A minibinder against a bacterial cupin domain

The surface this binder covers on its target, a bacterial cupin type-2 domain-containing protein, is made of strands and neighbouring loops where aromatic rings and prolines lie among charged side chains. The 65-residue binder meets it mainly through its third and fourth helices and the loop between them. All structures and binding outcomes here come from computation, not measurement.

Target sequence: MDPKHGNLFADVPVGAPDEIFQPLLERKGLKIERIISNGQASPPGFWYDSPQDEWVMVVSGSAGIECEGDTAPRVMRPGDWLHVPAHCRHRVAWTDGGEPTVWLAVHCDAA

Starting binder: RRERIRELVDELAEKEPALAEEFREIAADPGLSAMEKAQEIQETANEYKSDDWSLVQQIIAIALQ

Every swap is made in the binder, and each mutant is built on the running best and compared with it.

1. Following W53F and A61R, the target is predicted to be bound better than by the starting design. In helix 4, F53 gives up the tryptophan's hydrogen bond to target S50 but lies along target residues D49 to Q52, with a backbone hydrogen bond to Q52. Where alanine hardly reaches the target, R61 forms a salt bridge with its E19 and rests against its F21 and Y48. Either swap could account for the gain, and both are carried forward.

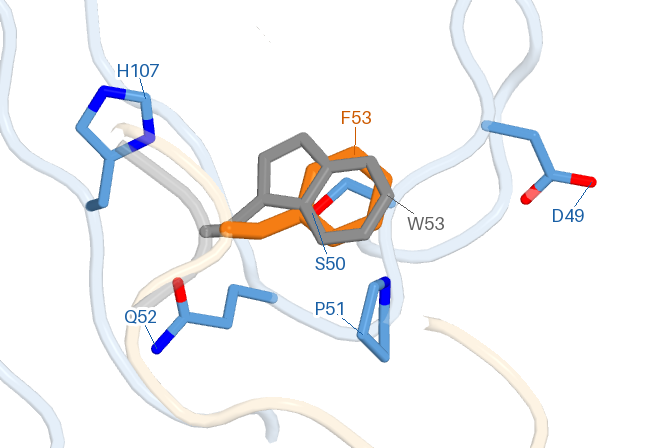
W53F beside target D49, S50, P51 and Q52, with the old side chain gray, the new one orange and target residues blue. Dashes in these pictures mark polar contacts in a single prediction; the text counts only contacts that most of the models share.

2. Introducing N46T and R61M into the binder lowers its predicted affinity for the target. N46, in helix 3, hydrogen-bonds to the backbone of target D49 and leans on P51, while the shorter threonine only grazes them. Methionine still touches target E19 but has no charge to pair with it, and it leaves F21 and Y48. Both losses may matter, and the running best stands.

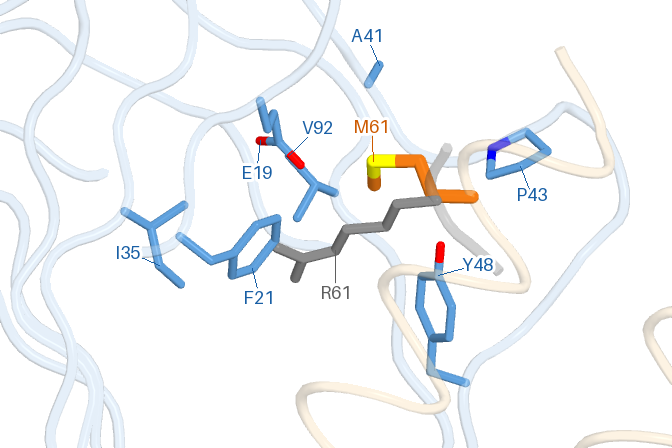
R61M with target E19, F21 and Y48.

3. When S50F and L64F are introduced, the modelled complex is weaker. Binder position 50, in the connecting loop, scarcely meets the target as either residue. In helix 4, L64 fits against target P43 and F46, but phenylalanine just brushes P43. The larger rings add no packing, and neither is kept.

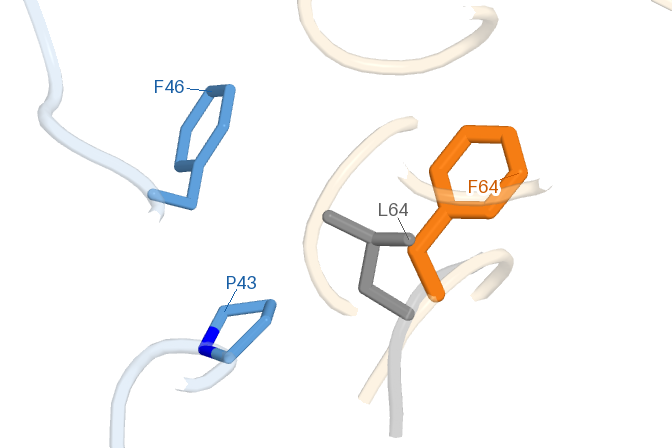
L64F with target P43 and F46.

4. Introduce K15D and what you get is no real shift in predicted binding. K15, in helix 1, pairs with target E26 but also lies near the positive K31, whereas aspartate makes no lasting contact. Attraction and repulsion may roughly cancel here, or this salt bridge may simply be worth little. The running best retains K15.

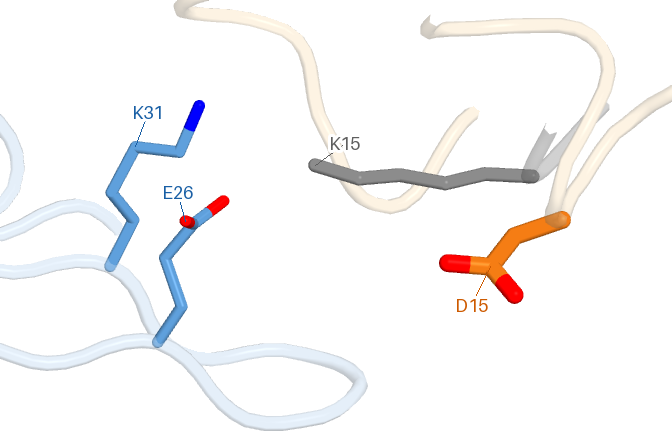
K15D with target E26 and K31.

5. Following Q57D and Q58K in helix 4, the target is expected to be bound far worse than by the running best. Q57 packs against target Y48, which the short aspartate hardly reaches, and the new negative charge is in the neighbourhood of target E54. K58 stays on target F21 and gains a salt bridge with E33, but sits close to the like charge of K31. Either charge could be poorly placed, and the pair is dropped.

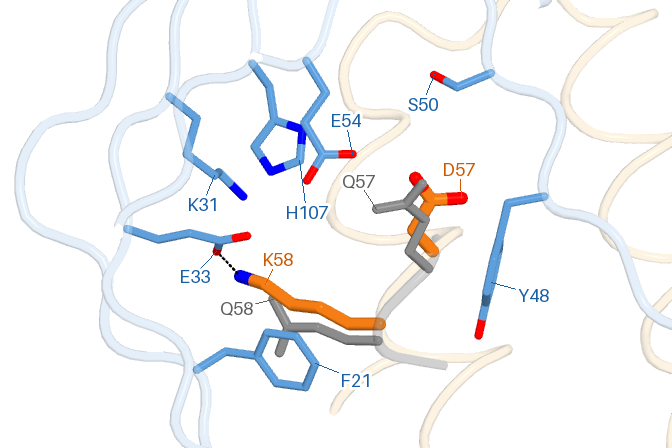
Q57D and Q58K with target F21, K31, E33, Y48 and E54.

6. Introducing I60F into helix 4 sharply lowers the computed affinity. Both side chains lie against target F46 and Y48, but with phenylalanine, binder Q42 loses its packing on F46 and binder N46 its packing on target P51. The ring may be too bulky for the space and disturb helix 3, although these small contact changes do not fully explain so large a fall. I60 stays.

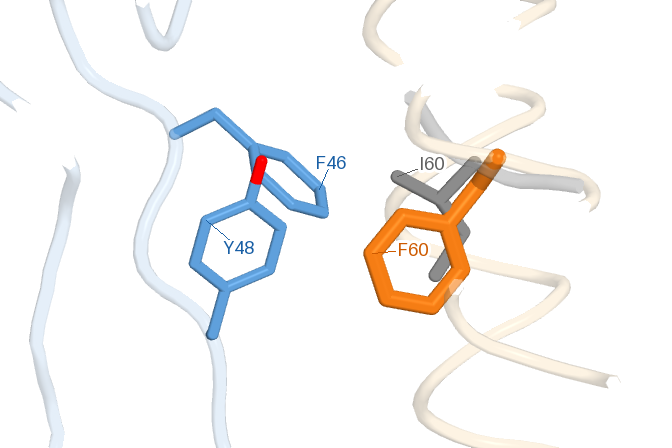
I60F with target F46 and Y48.

7. When R1Y and D51Q are introduced, the predicted complex is about as tight as before. At the binder's N-terminus, tyrosine abandons the arginine's salt bridge with target D18. In the connecting loop, Q51 exchanges a salt bridge with target K28 for simple packing and preserves the backbone hydrogen bond to Q52. Neither ion pair seems essential, perhaps because water competes well for exposed charges. The running best is unchanged.

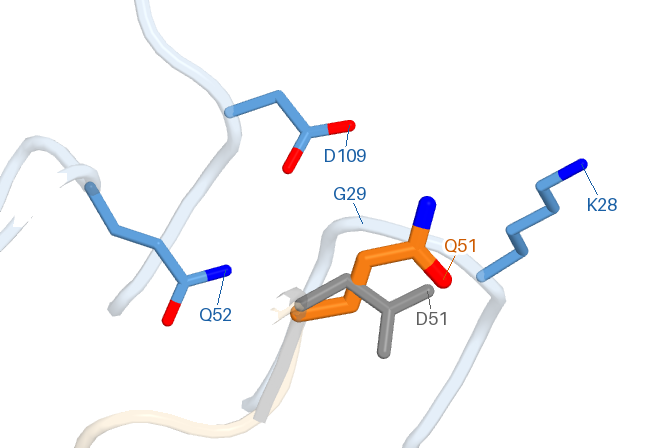
D51Q with target K28, Q52 and D109.

8. Introduce F53R and what you get is a steep decline in predicted binding. Of the target stretch from D49 to Q52 that phenylalanine covers, arginine touches only P51. The backbone hydrogen bonds from binder positions 51 and 53 to target Q52 also disappear. A flexible, charged chain appears to be a poor substitute for a flat ring on this loop, so F53 remains.

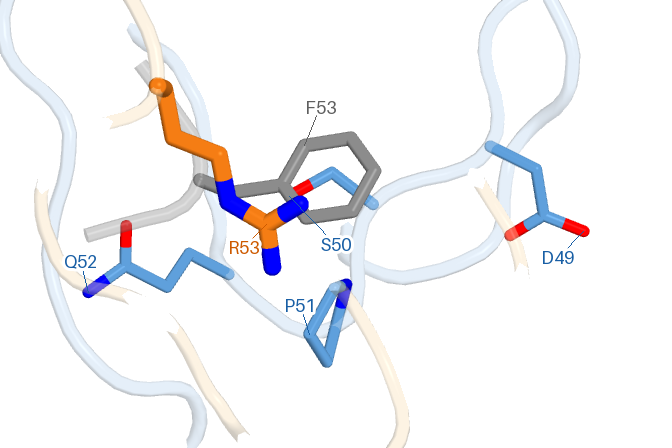
F53R with target D49, S50, P51 and Q52.

9. Following Q42A and Q58R, the target is predicted to be bound far worse, and no reliable bound arrangement emerges. In the running best, Q42 of helix 3 hydrogen-bonds to the backbone of target W47 and D49 while packing against F46, Y48 and D49, and Q58 rests on target F21. Alanine cannot make those side-chain hydrogen bonds, which is a plausible cause, but Q58R may contribute too. Both are discarded.

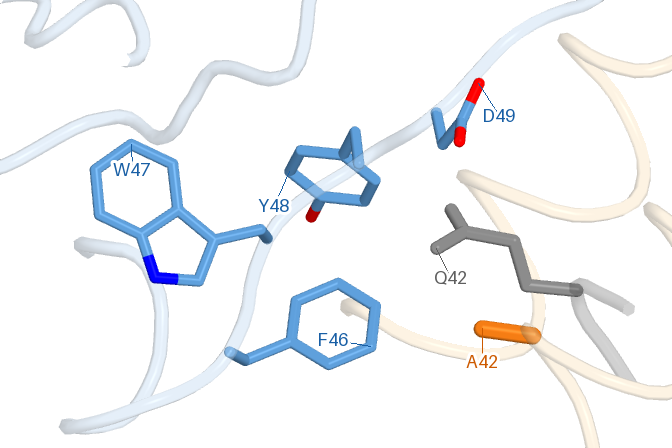
Q42A with target F46, W47, Y48 and D49.

10. Introducing N46Y and R61Y greatly lowers the modelled affinity. Y46 packs against target P51 and H87 and hydrogen-bonds to the histidine, but forfeits the bond to the D49 backbone. Y61 lies on target Q40 and P43, without the arginine's E19 salt bridge or its packing on F21 and Y48. The new contacts apparently do not make up for the old, and neither tyrosine is retained.

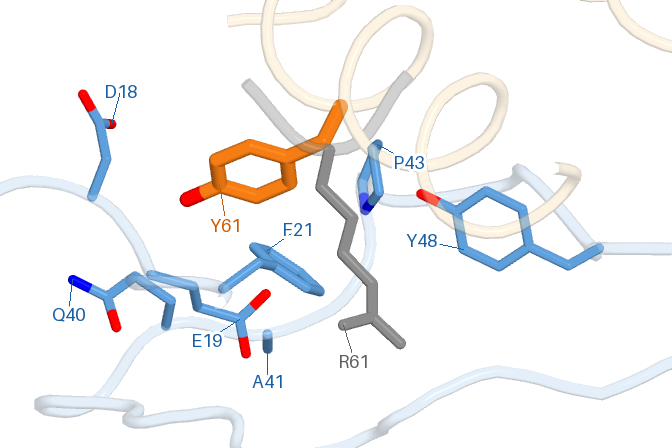
R61Y with target E19, F21, Q40, P43 and Y48.

11. When D51N and Q57W are introduced, the computed complex is essentially no different in strength. N51 loses the salt bridge with target K28 and the backbone hydrogen bond to Q52. W57 holds on to target Y48 and extends to S50 and H90, so there seems to be room for a large side chain here. A gain may be offsetting a loss, or both swaps may be neutral. Neither is adopted.

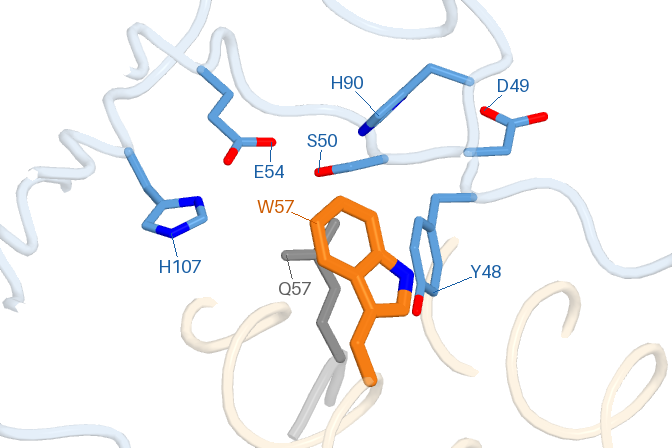
Q57W with target Y48, S50 and H90.

12. Introduce N46Q and S54R and what you get is a large decline in expected binding. Q46 still bonds to the backbone of target D49 but leaves P51. In helix 4, the small S54 hydrogen-bonds to target E33 and sits against K31 and H107; arginine makes a salt bridge with E33 and a hydrogen bond to H107. However, binder D52 loses its salt bridge with target K31, and binder D51 its backbone bond to Q52. Added bulk may be displacing the connecting loop, and the mutant is set aside.

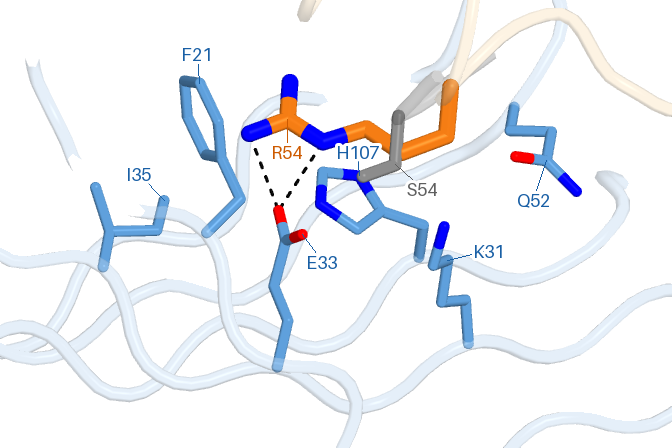
S54R with target K31, E33 and H107.

13. Following N46R and L55Y, the target is predicted to be bound far worse than by the running best. R46 forms a salt bridge with target D49 in place of the asparagine's hydrogen bond to that residue's backbone and its packing on P51. Position 55, in helix 4, only skims target K31 as either residue. The asparagine's close fit may be worth more than an ion pair, though an effect of tyrosine on the binder itself cannot be excluded. Neither swap is kept.

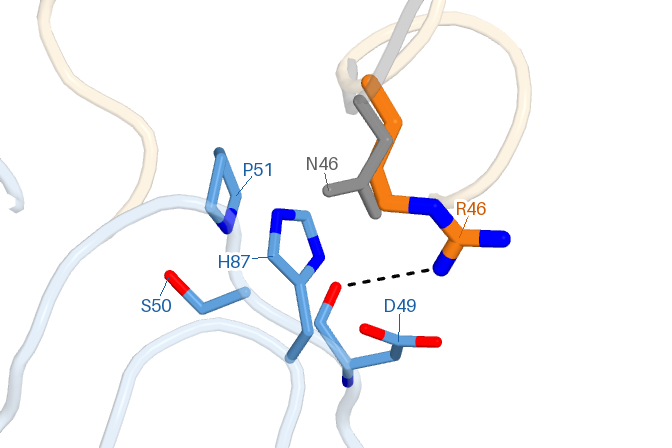
N46R with target D49, P51 and H87.

14. Introducing S50Q into the connecting loop lowers the predicted affinity. Serine and glutamine both make only glancing contact with the target, so direct contacts do not explain the result. Packing by binder Q42, N46 and F53 thins, which suggests that the small serine helps the loop position its flanking helices. S50 stays.

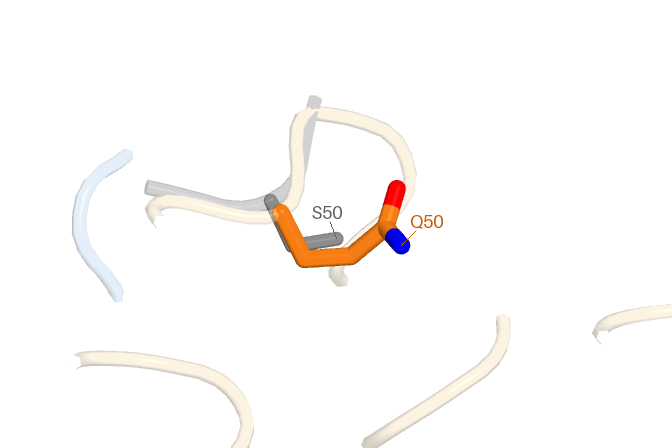
S50Q, with no target residue near enough to be drawn.

15. When Q42R and D52E are introduced, the modelled complex is far weaker, and the binder cannot be placed with confidence. The swaps replace the glutamine that bonds to the backbone of target W47 and D49, and lengthen the loop aspartate that pairs with target K31 near E26. Since the other mutant lacking Q42 also has no dependable pose, suspicion falls on that position, although it is never changed alone. The running best stands.

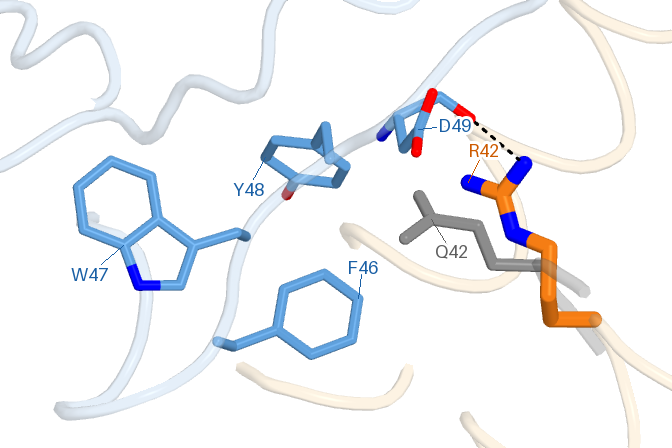
Q42R with target F46, W47, Y48 and D49.

16. Introduce F53I and what you get is a decline in predicted binding. Isoleucine keeps contact with target P51 and Q52 but not D49 or S50, and the backbone hydrogen bonds to Q52 are lost. It costs less than arginine does, which suggests that nonpolar character helps and that a flat ring covers this loop more fully. F53 is retained.

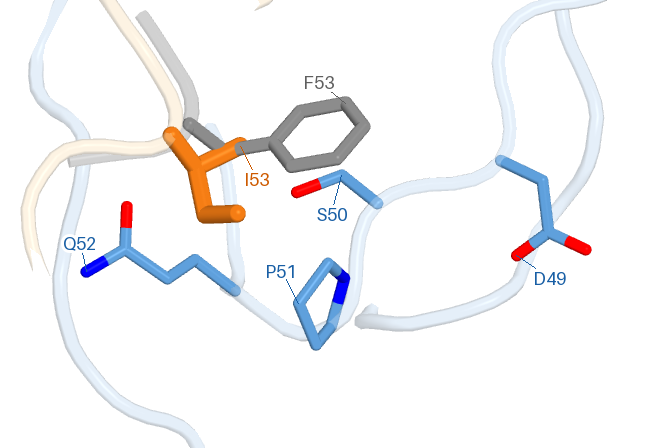
F53I with target D49, S50, P51 and Q52.

17. Following Q57K, the target is predicted to be bound better than by the running best. Lysine maintains the glutamine's packing on target Y48, while its amino group adds a salt bridge with E54 and a hydrogen bond to H90. The likely benefit is a well-placed charge gained without giving up existing contact, consistent with the poor showing of the mutant carrying aspartate here. K57 is carried forward.

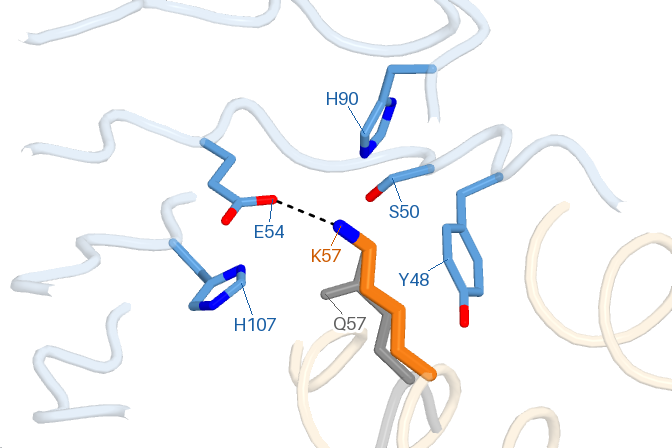
Q57K with target Y48, E54 and H90.

18. Introducing D51H and K57R raises the computed affinity further. D51 pairs with target K28 but lies near the negative D109. Histidine removes that repulsion, packs against both residues, hydrogen-bonds to D109 and keeps the backbone bond to target Q52. R57 preserves the contacts with target Y48 and E54, though not the bond to H90. The share of each swap is unresolved, and both are kept.

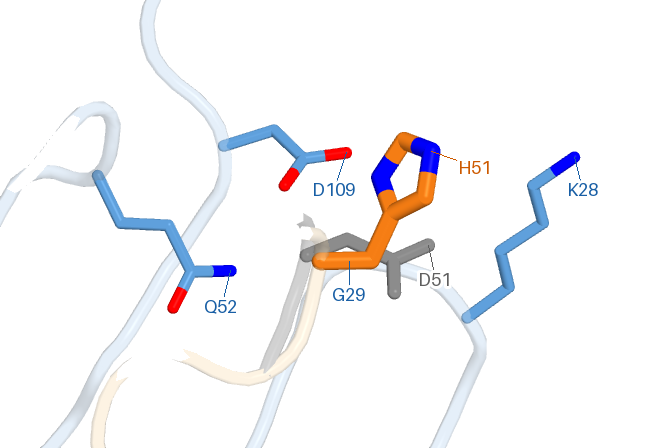
D51H with target K28, Q52 and D109.

The best design overall is mutant 18, which differs from the start by D51H, W53F, Q57R and A61R. It is predicted to bind far better than the starting design, with a confidently modelled interface.

Final binder: RRERIRELVDELAEKEPALAEEFREIAADPGLSAMEKAQEIQETANEYKSHDFSLVRQIIRIALQ

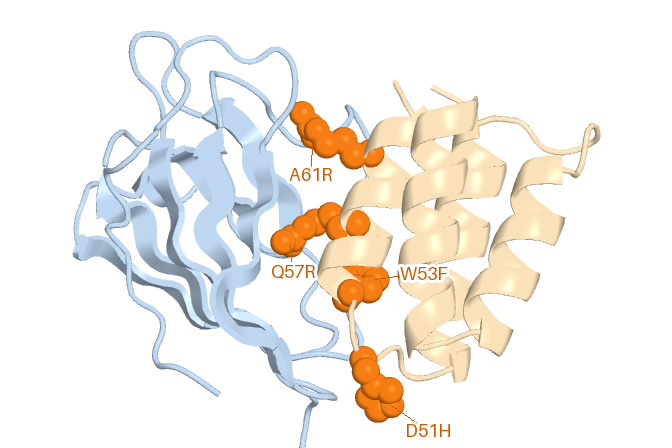
The whole final complex, with the target pale blue, the binder pale orange and the side chains that differ from the start as orange spheres.

Against this target, the predictions favor a binder that fits closely along the loop from F46 to Q52. In the binder, that means a flat ring at 53, preferably phenylalanine, and aliphatic side chains at 60 and, less certainly, 64 against target F46. Amides at 42 and 46 supply hydrogen bonds to the target backbone, and every mutant replacing either is predicted to bind less well, though each carries a second swap.

Around this core, the predictions favor long positive side chains that pack and pair at once: lysine or arginine at 57 for target Y48 and E54, and arginine at 61 for target E19. Histidine appears to suit position 51, between the target's K28 and D109, and serine suits 50 and probably 54. The salt bridges from binder positions 1 and 15 look dispensable. The changes to avoid are extra bulk at 50 or 60, loss of the ring at 53 and, more tentatively, an acid at 57 or a new salt bridge that comes at the expense of backbone hydrogen bonds.